Researcher: The binder covers a mostly helical surface, with adjoining loops, on a YozE SAM-like domain-containing protein from Mesorhizobium. The target sequence is: MSPAYRSAAAWIDQALGHLAEAVEQMPDDRFLSEHQAAHDEPRSASVDMVATVFEREWWRRYPGGRDE

The starting nanobody, numbered sequentially rather than by an antibody scheme, is: DVQLVESGGGLVQPGGSLRLSCAASGRTSSIIAMGWFRQAPGKEREFVVAIGKYGVTQDAVSLEGRFTISRDNAKNTVYLQINSLRPEDTAVYYCASIVGFSPRPYRNPENYDYWGQGTLVTVSS

Here is the predicted structure of the unmutated complex.
Amino acid sequence: MSPAYRSAAAWIDQALGHLAEAVEQMPDDRFLSEHQAAHDEPRSASVDMVATVFEREWWRRYPGGRDE
Amino acid sequence: DVQLVESGGGLVQPGGSLRLSCAASGRTSSIIAMGWFRQAPGKEREFVVAIGKYGVTQDAVSLEGRFTISRDNAKNTVYLQINSLRPEDTAVYYCASIVGFSPRPYRNPENYDYWGQGTLVTVSS
């Protein structure tokens, strides 16, 4: 397996990780509006990657149980 | 508005499997998540599993991974695969959807906007 191939895969993983960290830091109101915006975009591979990060964070923020 | 119709329920033996379906129609583009709940006689509705538009799933830990949700976006349908069925899985299974972006605890049934009529699963003892 070439070093170039492994490097490209690592860059994608790093970029998605940085996006996830940034999304985790968003205040709720911004997070929800950005999640809506990603949801409203026409589907594509890049939109799906971004939207998946927001969807994963949505599940993490609002798991439920007894609540408000 | 959104209409949800469940199907696939029935009588099964312990250790068996079933696949339930939930077909969505109407304003399905507004759905951000769909989930399955169940209600056994004399009990409250219990969260089973949910899936988001982009395929991220959440399941109830107490169900030990025996319940798997999947989604067919082209058909606007979600499926619930139930494996290793036990008598305590006997319940009416309900499909539900969330159609808006707000802080919505997904395990809490009152946060789901639309519900199906339910499909009965009976596991013989």

Modeller: Every structure and binding outcome here is a computed prediction, not a measurement. Mutations are always in the binder, and each design is compared with the baseline, the best design so far.

Researcher: Would valine 56 to tryptophan with glutamine 58 to tyrosine make a stronger or a weaker candidate?

Modeller: Far weaker, the prediction says. In CDR2, Val56 lies against target Glu55, Arg56 and Trp59, and Gln58 also meets Trp59. The variant has no reliable placement, perhaps because two large rings crowd that helix.

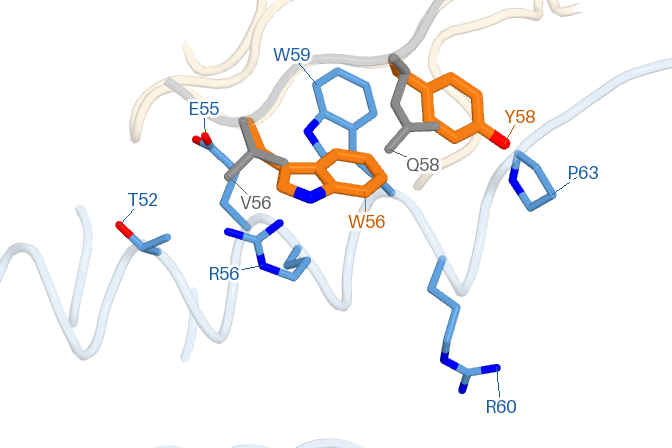
Valine 56 to tryptophan and glutamine 58 to tyrosine on the earlier pose, with old side chains gray, new ones orange, and target residues including Glu55, Arg56 and Trp59 blue. Here and below, any dashes link polar atoms that lie close in one sampled model; some don't hold up in repeat predictions, and the text doesn't count them.

Researcher: Does serine 29 to leucine with isoleucine 51 to valine sacrifice binding strength?

Modeller: Yes, predicted strength falls sharply. Ser29 in CDR1 only grazes target His39, and Ile51 in CDR2 only grazes target Trp59. Such light contacts don't explain why no convincing complex emerges.

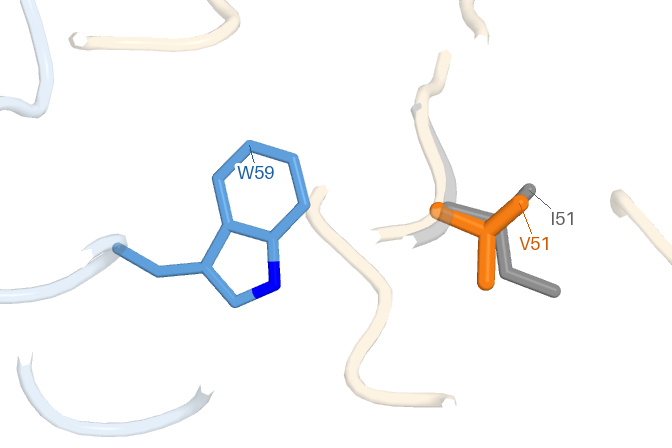
Isoleucine 51 to valine on the earlier pose, beside target Trp59.

Researcher: What happens with glycine 52 to phenylalanine and isoleucine 98 to valine?

Modeller: Binding probably deteriorates badly, and the pose becomes uncertain. Gly52 in CDR2 brushes target Glu55 and Trp59, where a ring may not fit. Shortening Ile98 in CDR3 could also weaken its packing on target Trp58.

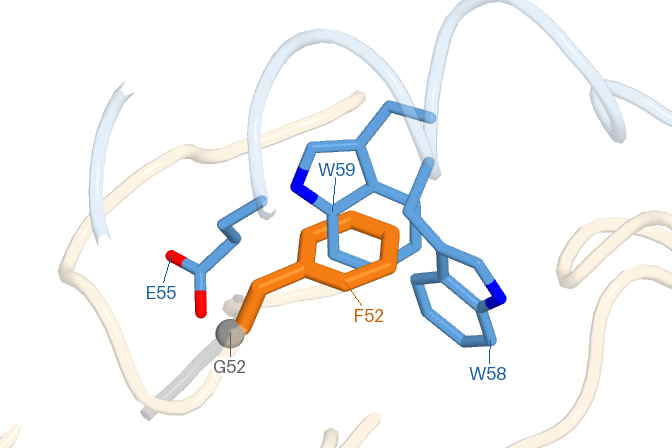
Glycine 52 to phenylalanine on the earlier pose, near target Glu55, Trp58 and Trp59.

Researcher: Is tyrosine 54 to phenylalanine with tyrosine 106 to leucine stronger or weaker?

Modeller: Weaker, as modelled. In CDR2, Phe54 keeps the tyrosine's contacts with target Arg43, Asp48, Ala51 and Glu55, and adds His39. In CDR3, Leu106 still reaches target Trp59 but loses Tyr62 and Pro63, including the backbone hydrogen bond to Tyr62. That loss looks the likelier cause.

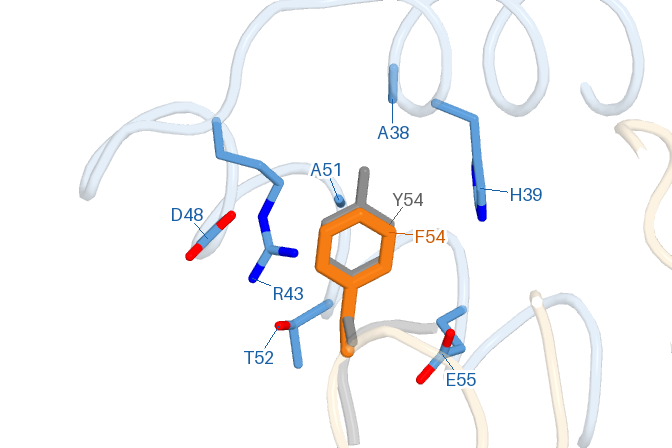
Tyrosine 54 to phenylalanine among target His39, Arg43, Asp48, Ala51 and Glu55.

Researcher: Does phenylalanine 101 to lysine with arginine 107 to asparagine cost strength?

Modeller: No, predicted strength is about preserved, but in a different pose. These CDR3 residues leave target His35, Gln36, His39 and Pro63. Lys101 now hydrogen-bonds through its backbone to target Gln14, and Asn107 meets target Ala4, Tyr5 and Arg6. That says little about the original site, and the baseline stays.

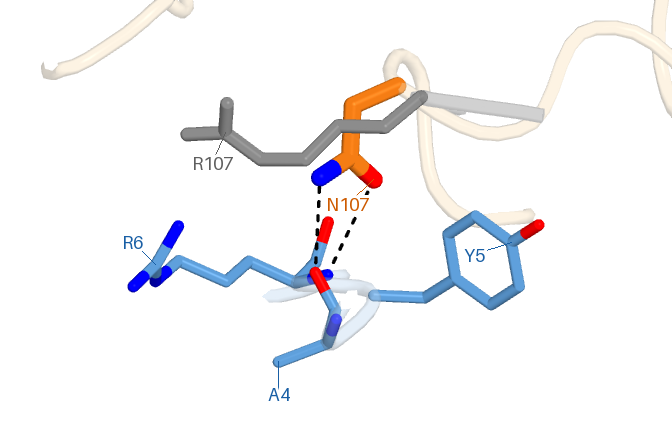
Arginine 107 to asparagine near target Ala4, Tyr5 and Arg6, with the old binder laid onto the new pose.

Researcher: What happens with tyrosine 54 to phenylalanine and tyrosine 112 to tryptophan?

Modeller: Binding probably improves, and both mutations enter the baseline. Phe54 again adds target His39. Position 112 in CDR3 has no stable target contact either way, but binder Val56 gains target Thr52, and binder Arg107 gains target Gly64 and Gly65. Trp112 might influence the loop indirectly, though neither mutation can take sole credit.

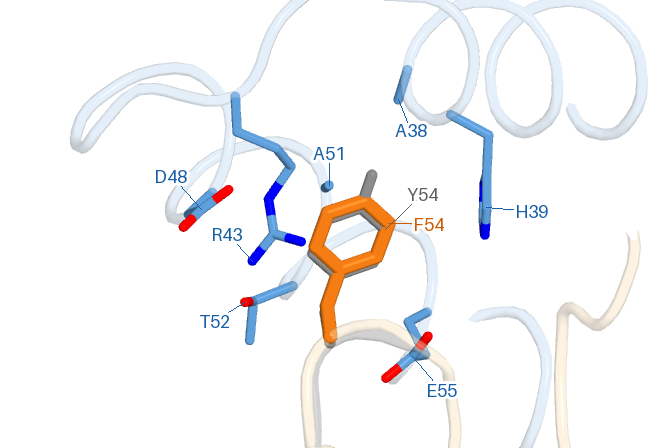
Tyrosine 54 to phenylalanine beside target His39, Arg43, Ala51 and Thr52.

Researcher: Would valine 56 to threonine with asparagine 108 to tyrosine be stronger or weaker?

Modeller: Much weaker, by prediction. Thr56 hydrogen-bonds to target Glu55 and Trp59 but no longer packs against them or Thr52, which suggests this spot prefers a nonpolar group. In CDR3, Tyr108 rests on target Gly64 and loses the asparagine's hydrogen bond to the Gly65 backbone.

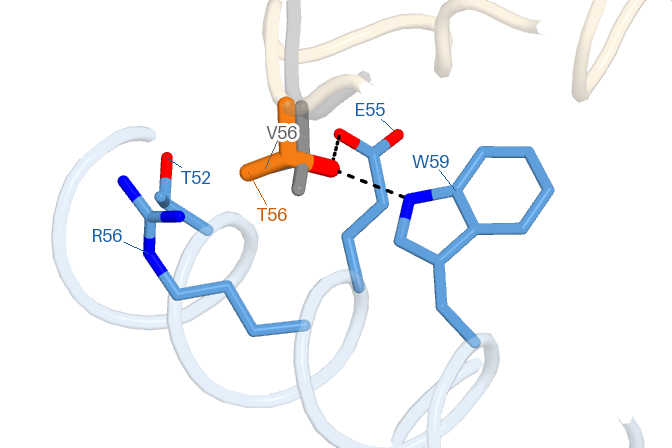
Valine 56 to threonine against target Thr52, Glu55, Arg56 and Trp59.

Researcher: Is strength sacrificed by phenylalanine 54 to valine with phenylalanine 101 to leucine?

Modeller: Yes, in the prediction. Val54 keeps target Ala51 and Glu55 but loses His39, Arg43 and Asp48, apparently lacking the ring's reach. Leu101 keeps target His35 and Gln36 while also giving up His39.

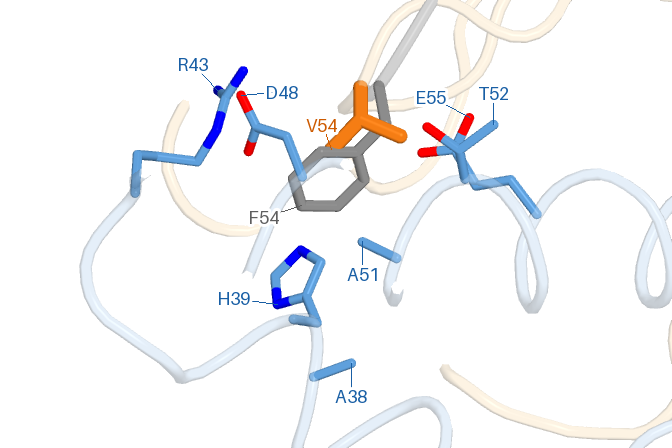
Phenylalanine 54 to valine amid target His39, Arg43, Asp48, Ala51 and Glu55.

Researcher: What happens with isoleucine 32 to lysine and glycine 52 to lysine?

Modeller: Binding probably deteriorates greatly, with no dependable pose. Ile32 in CDR1 sits against target His39 and Trp58, where burying a charge could be costly. Lys52 also puts a long chain where glycine may leave little room.

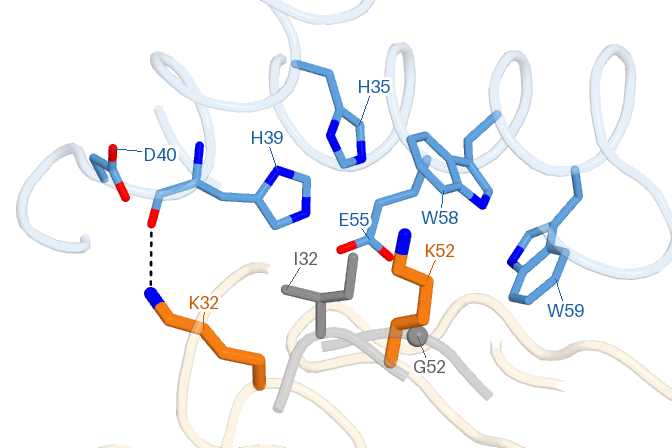
Glycine 52 and isoleucine 32 to lysine, near target His39, Glu55, Trp58 and Trp59.

Researcher: Is arginine 107 to asparagine with asparagine 108 to threonine a stronger or a weaker candidate?

Modeller: Weaker, as computed. Arg107 lies along target Pro63, Gly64 and Gly65 and hydrogen-bonds to that loop's backbone, whereas Asn107 only touches Gly64. Thr108 loses the bond to target Gly65. Together they seem to loosen the hold on this loop.

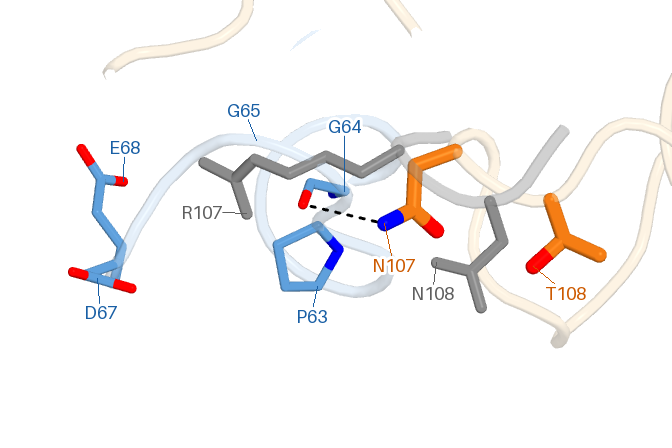
Arginine 107 to asparagine and asparagine 108 to threonine, by target Pro63, Gly64 and Gly65.

Researcher: Does glutamine 58 to alanine with phenylalanine 101 to serine sacrifice strength?

Modeller: No, predicted strength improves, and both are carried forward. Ala58 still touches target Trp59. Ser101 gives up target His39 but hydrogen-bonds to His35 and the Leu32 backbone, and through its own backbone to Gln36. Binder Ser102 gains a backbone bond to target Trp58. A small polar residue may let CDR3 settle closer, though Ala58 could contribute too.

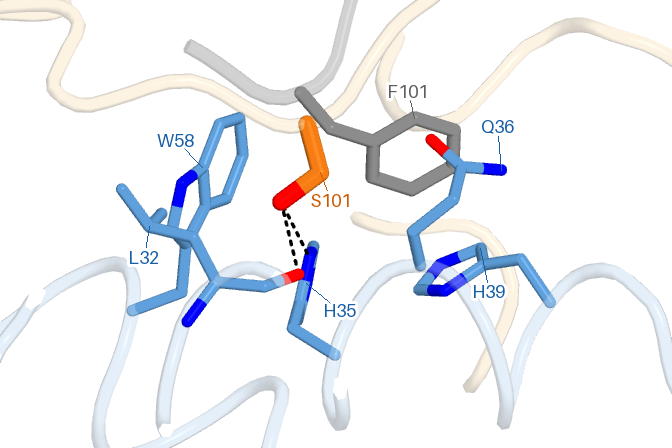
Phenylalanine 101 to serine near target Leu32, His35, Gln36, His39 and Trp58.

Researcher: What happens with lysine 53 to alanine and proline 103 to serine?

Modeller: Binding probably improves, making this the baseline. Ala53 in CDR2 keeps its backbone bond to target Glu55 but leaves His39, which now bonds to the backbone of binder Ile31. Ser103 in CDR3 keeps target Tyr62 and loses Leu32, as does binder Ser101. Binder Tyr106 trades a backbone bond with target Pro63 for a bond to the Trp59 backbone. These mixed changes don't clearly explain the gain.

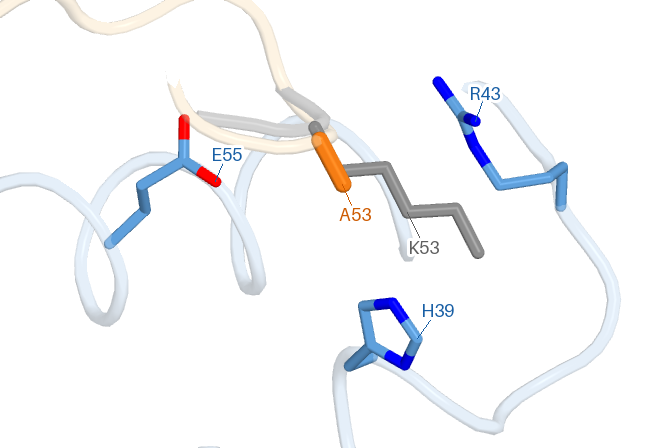
Lysine 53 to alanine beside target His39, Arg43 and Glu55.

Researcher: Would phenylalanine 54 to tyrosine with tyrosine 106 to tryptophan be stronger or weaker?

Modeller: Neither; it is predicted to be about equivalent, so the baseline stands. Tyr54 keeps the phenylalanine's partners and adds target Thr52. Trp106 keeps target Trp59, Tyr62 and Pro63 and adds Trp58. Both sites seem to accept another aromatic ring.

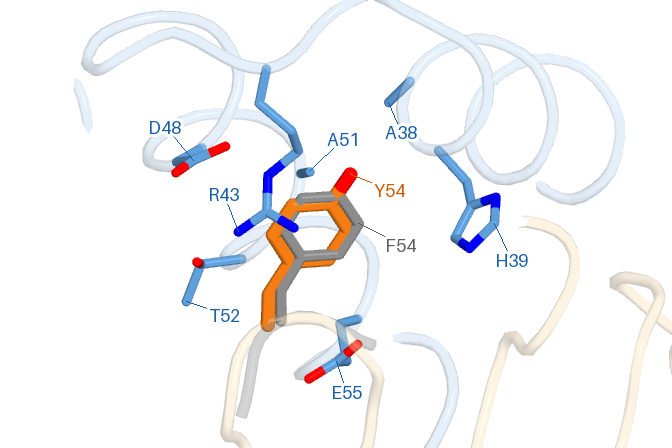
Phenylalanine 54 to tyrosine among target His39, Arg43, Asp48, Thr52 and Glu55.

Researcher: Does valine 56 to glutamine with arginine 107 to tyrosine cost strength?

Modeller: Yes, a great deal in the prediction, which settles on no trustworthy pose. Glutamine is longer and more polar than the valine nestled against target Trp59, and tyrosine may not follow target Pro63 and Gly64 as flexible arginine does. Either could be responsible.

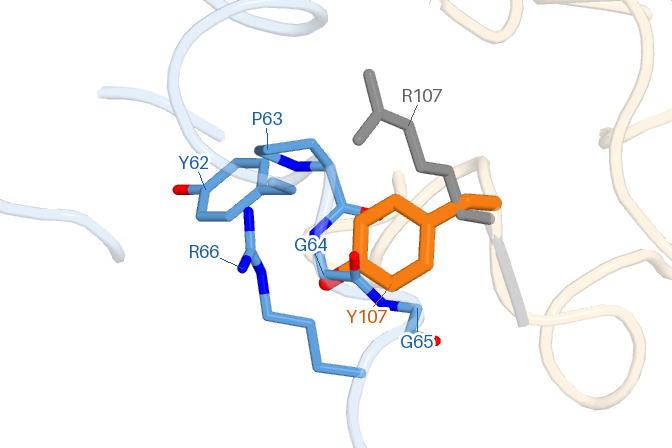
Arginine 107 to tyrosine on the earlier pose, near target Pro63, Gly64 and Gly65.

Researcher: What happens with alanine 53 to lysine and phenylalanine 54 to leucine?

Modeller: Binding probably deteriorates. Lys53 regains target His39, while Leu54 loses His39 and Arg43 and picks up Thr52. As with valine, an aliphatic chain seems not to span the site, though the restored lysine may share the blame.

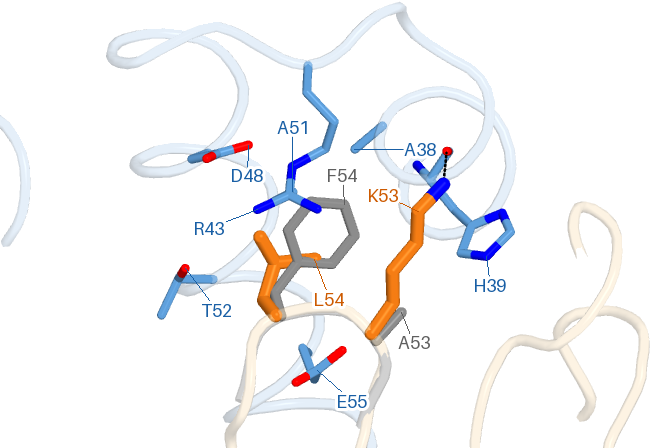
Phenylalanine 54 to leucine and alanine 53 to lysine, near target His39, Arg43, Thr52 and Glu55.

Researcher: Is glycine 55 to serine with tyrosine 106 to tryptophan stronger or weaker?

Modeller: Neither; the predictions are about level, and the baseline is unchanged. Ser55 in CDR2 keeps the backbone bond to target Glu55, which needs no particular side chain. Trp106 again adds target Trp58 without evident benefit.

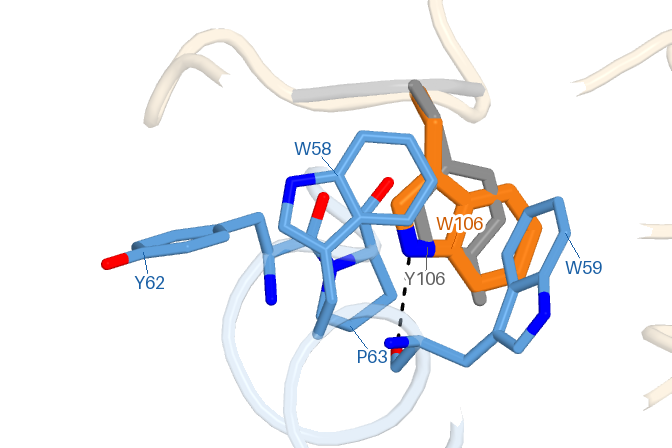
Tyrosine 106 to tryptophan against target Trp58, Trp59, Tyr62 and Pro63.

Researcher: Does threonine 57 to aspartate with serine 103 to glycine sacrifice strength?

Modeller: Yes, the predicted loss is large, and the placement is unreliable. Thr57 in CDR2 only skims target Trp59, and Ser103 rests on target Tyr62. The added charge or a floppier CDR3 might matter, but the contacts don't settle it.

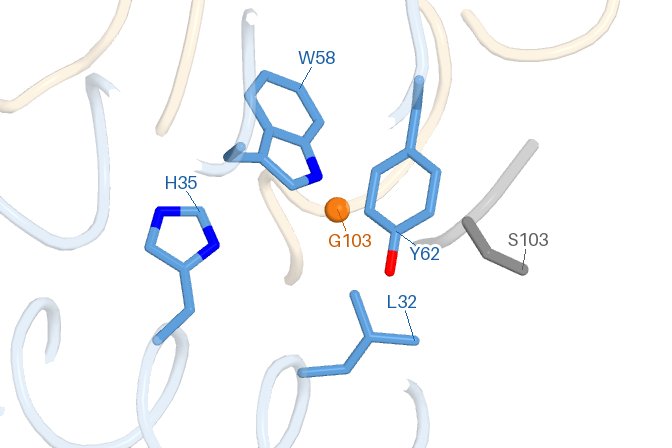
Serine 103 to glycine on the earlier pose, near target Leu32, Trp58 and Tyr62.

Researcher: What happens with isoleucine 32 to valine and proline 105 to tyrosine?

Modeller: Binding probably deteriorates. Val32 retains target His39 and Trp58. In CDR3, Tyr105 keeps target Gly64 and adds Tyr62, but binder Tyr106 loses its bond to the target Trp59 backbone. Proline's rigidity may help position that neighbour.

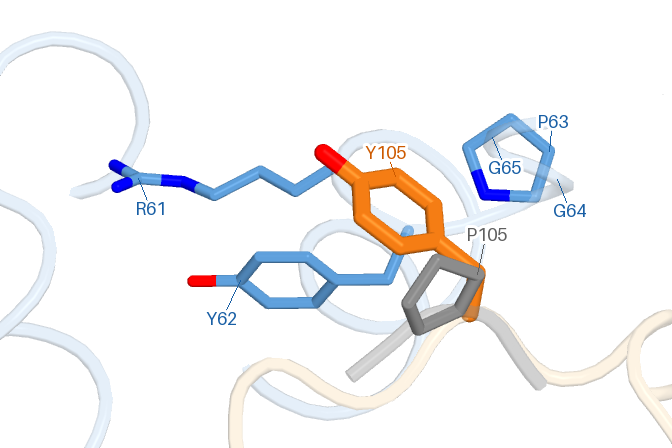
Proline 105 to tyrosine beside target Tyr62, Pro63 and Gly64.

Researcher: Would glycine 52 to arginine with serine 102 to glycine be stronger or weaker?

Modeller: Far weaker, as predicted, with no credible pose. Like phenylalanine and lysine, arginine is probably too bulky beside target Glu55 and Trp59, although each came with another mutation. Gly102 may also loosen the CDR3 backbone that bonds to target Trp58.

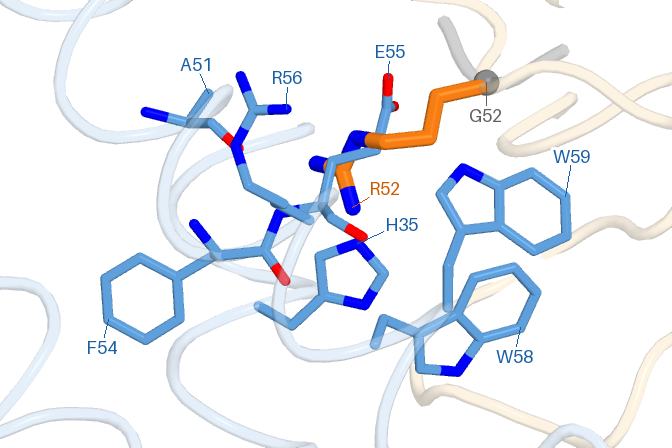
Glycine 52 to arginine on the earlier pose, near target Glu55, Trp58 and Trp59.

Researcher: Which design is best overall?

Modeller: The one carrying Ala53, Phe54, Ala58, Ser101, Ser103 and Trp112. It has a confidently modelled interface and is predicted to bind far better than the start. Its sequence is: DVQLVESGGGLVQPGGSLRLSCAASGRTSSIIAMGWFRQAPGKEREFVVAIGAFGVTADAVSLEGRFTISRDNAKNTVYLQINSLRPEDTAVYYCASIVGSSSRPYRNPENWDYWGQGTLVTVSS

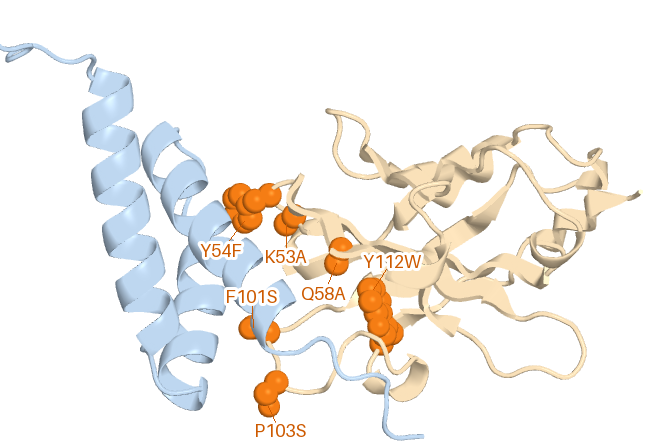
The final complex, with the target pale blue, the binder pale orange and side chains that differ from the start as orange spheres.

Researcher: What does this target want from a binder?

Modeller: The predictions favor close nonpolar packing around target Trp58 and Trp59, from binder Ile32, Ala33, Ala50, Val56 and Ile98, with the CDR2 backbone hydrogen-bonded to target Glu55. They favor aromatic rings at binder 54, reaching target His39 and Arg43, and at binder 106, spanning target Trp59, Tyr62 and Pro63. Binder Pro105, Arg107 and Asn108 seem worth keeping along the target's loop. Small residues do well at binder 53, 58, 101 and 103, with Ser101 bonding to target His35.

They disfavor designs with bulk at binder 52, a polar or large residue at 56, lysine at 32, aliphatic replacements at 54 or 106, or glycine at 102 or 103. Because every mutation comes paired, each of these preferences remains an inference.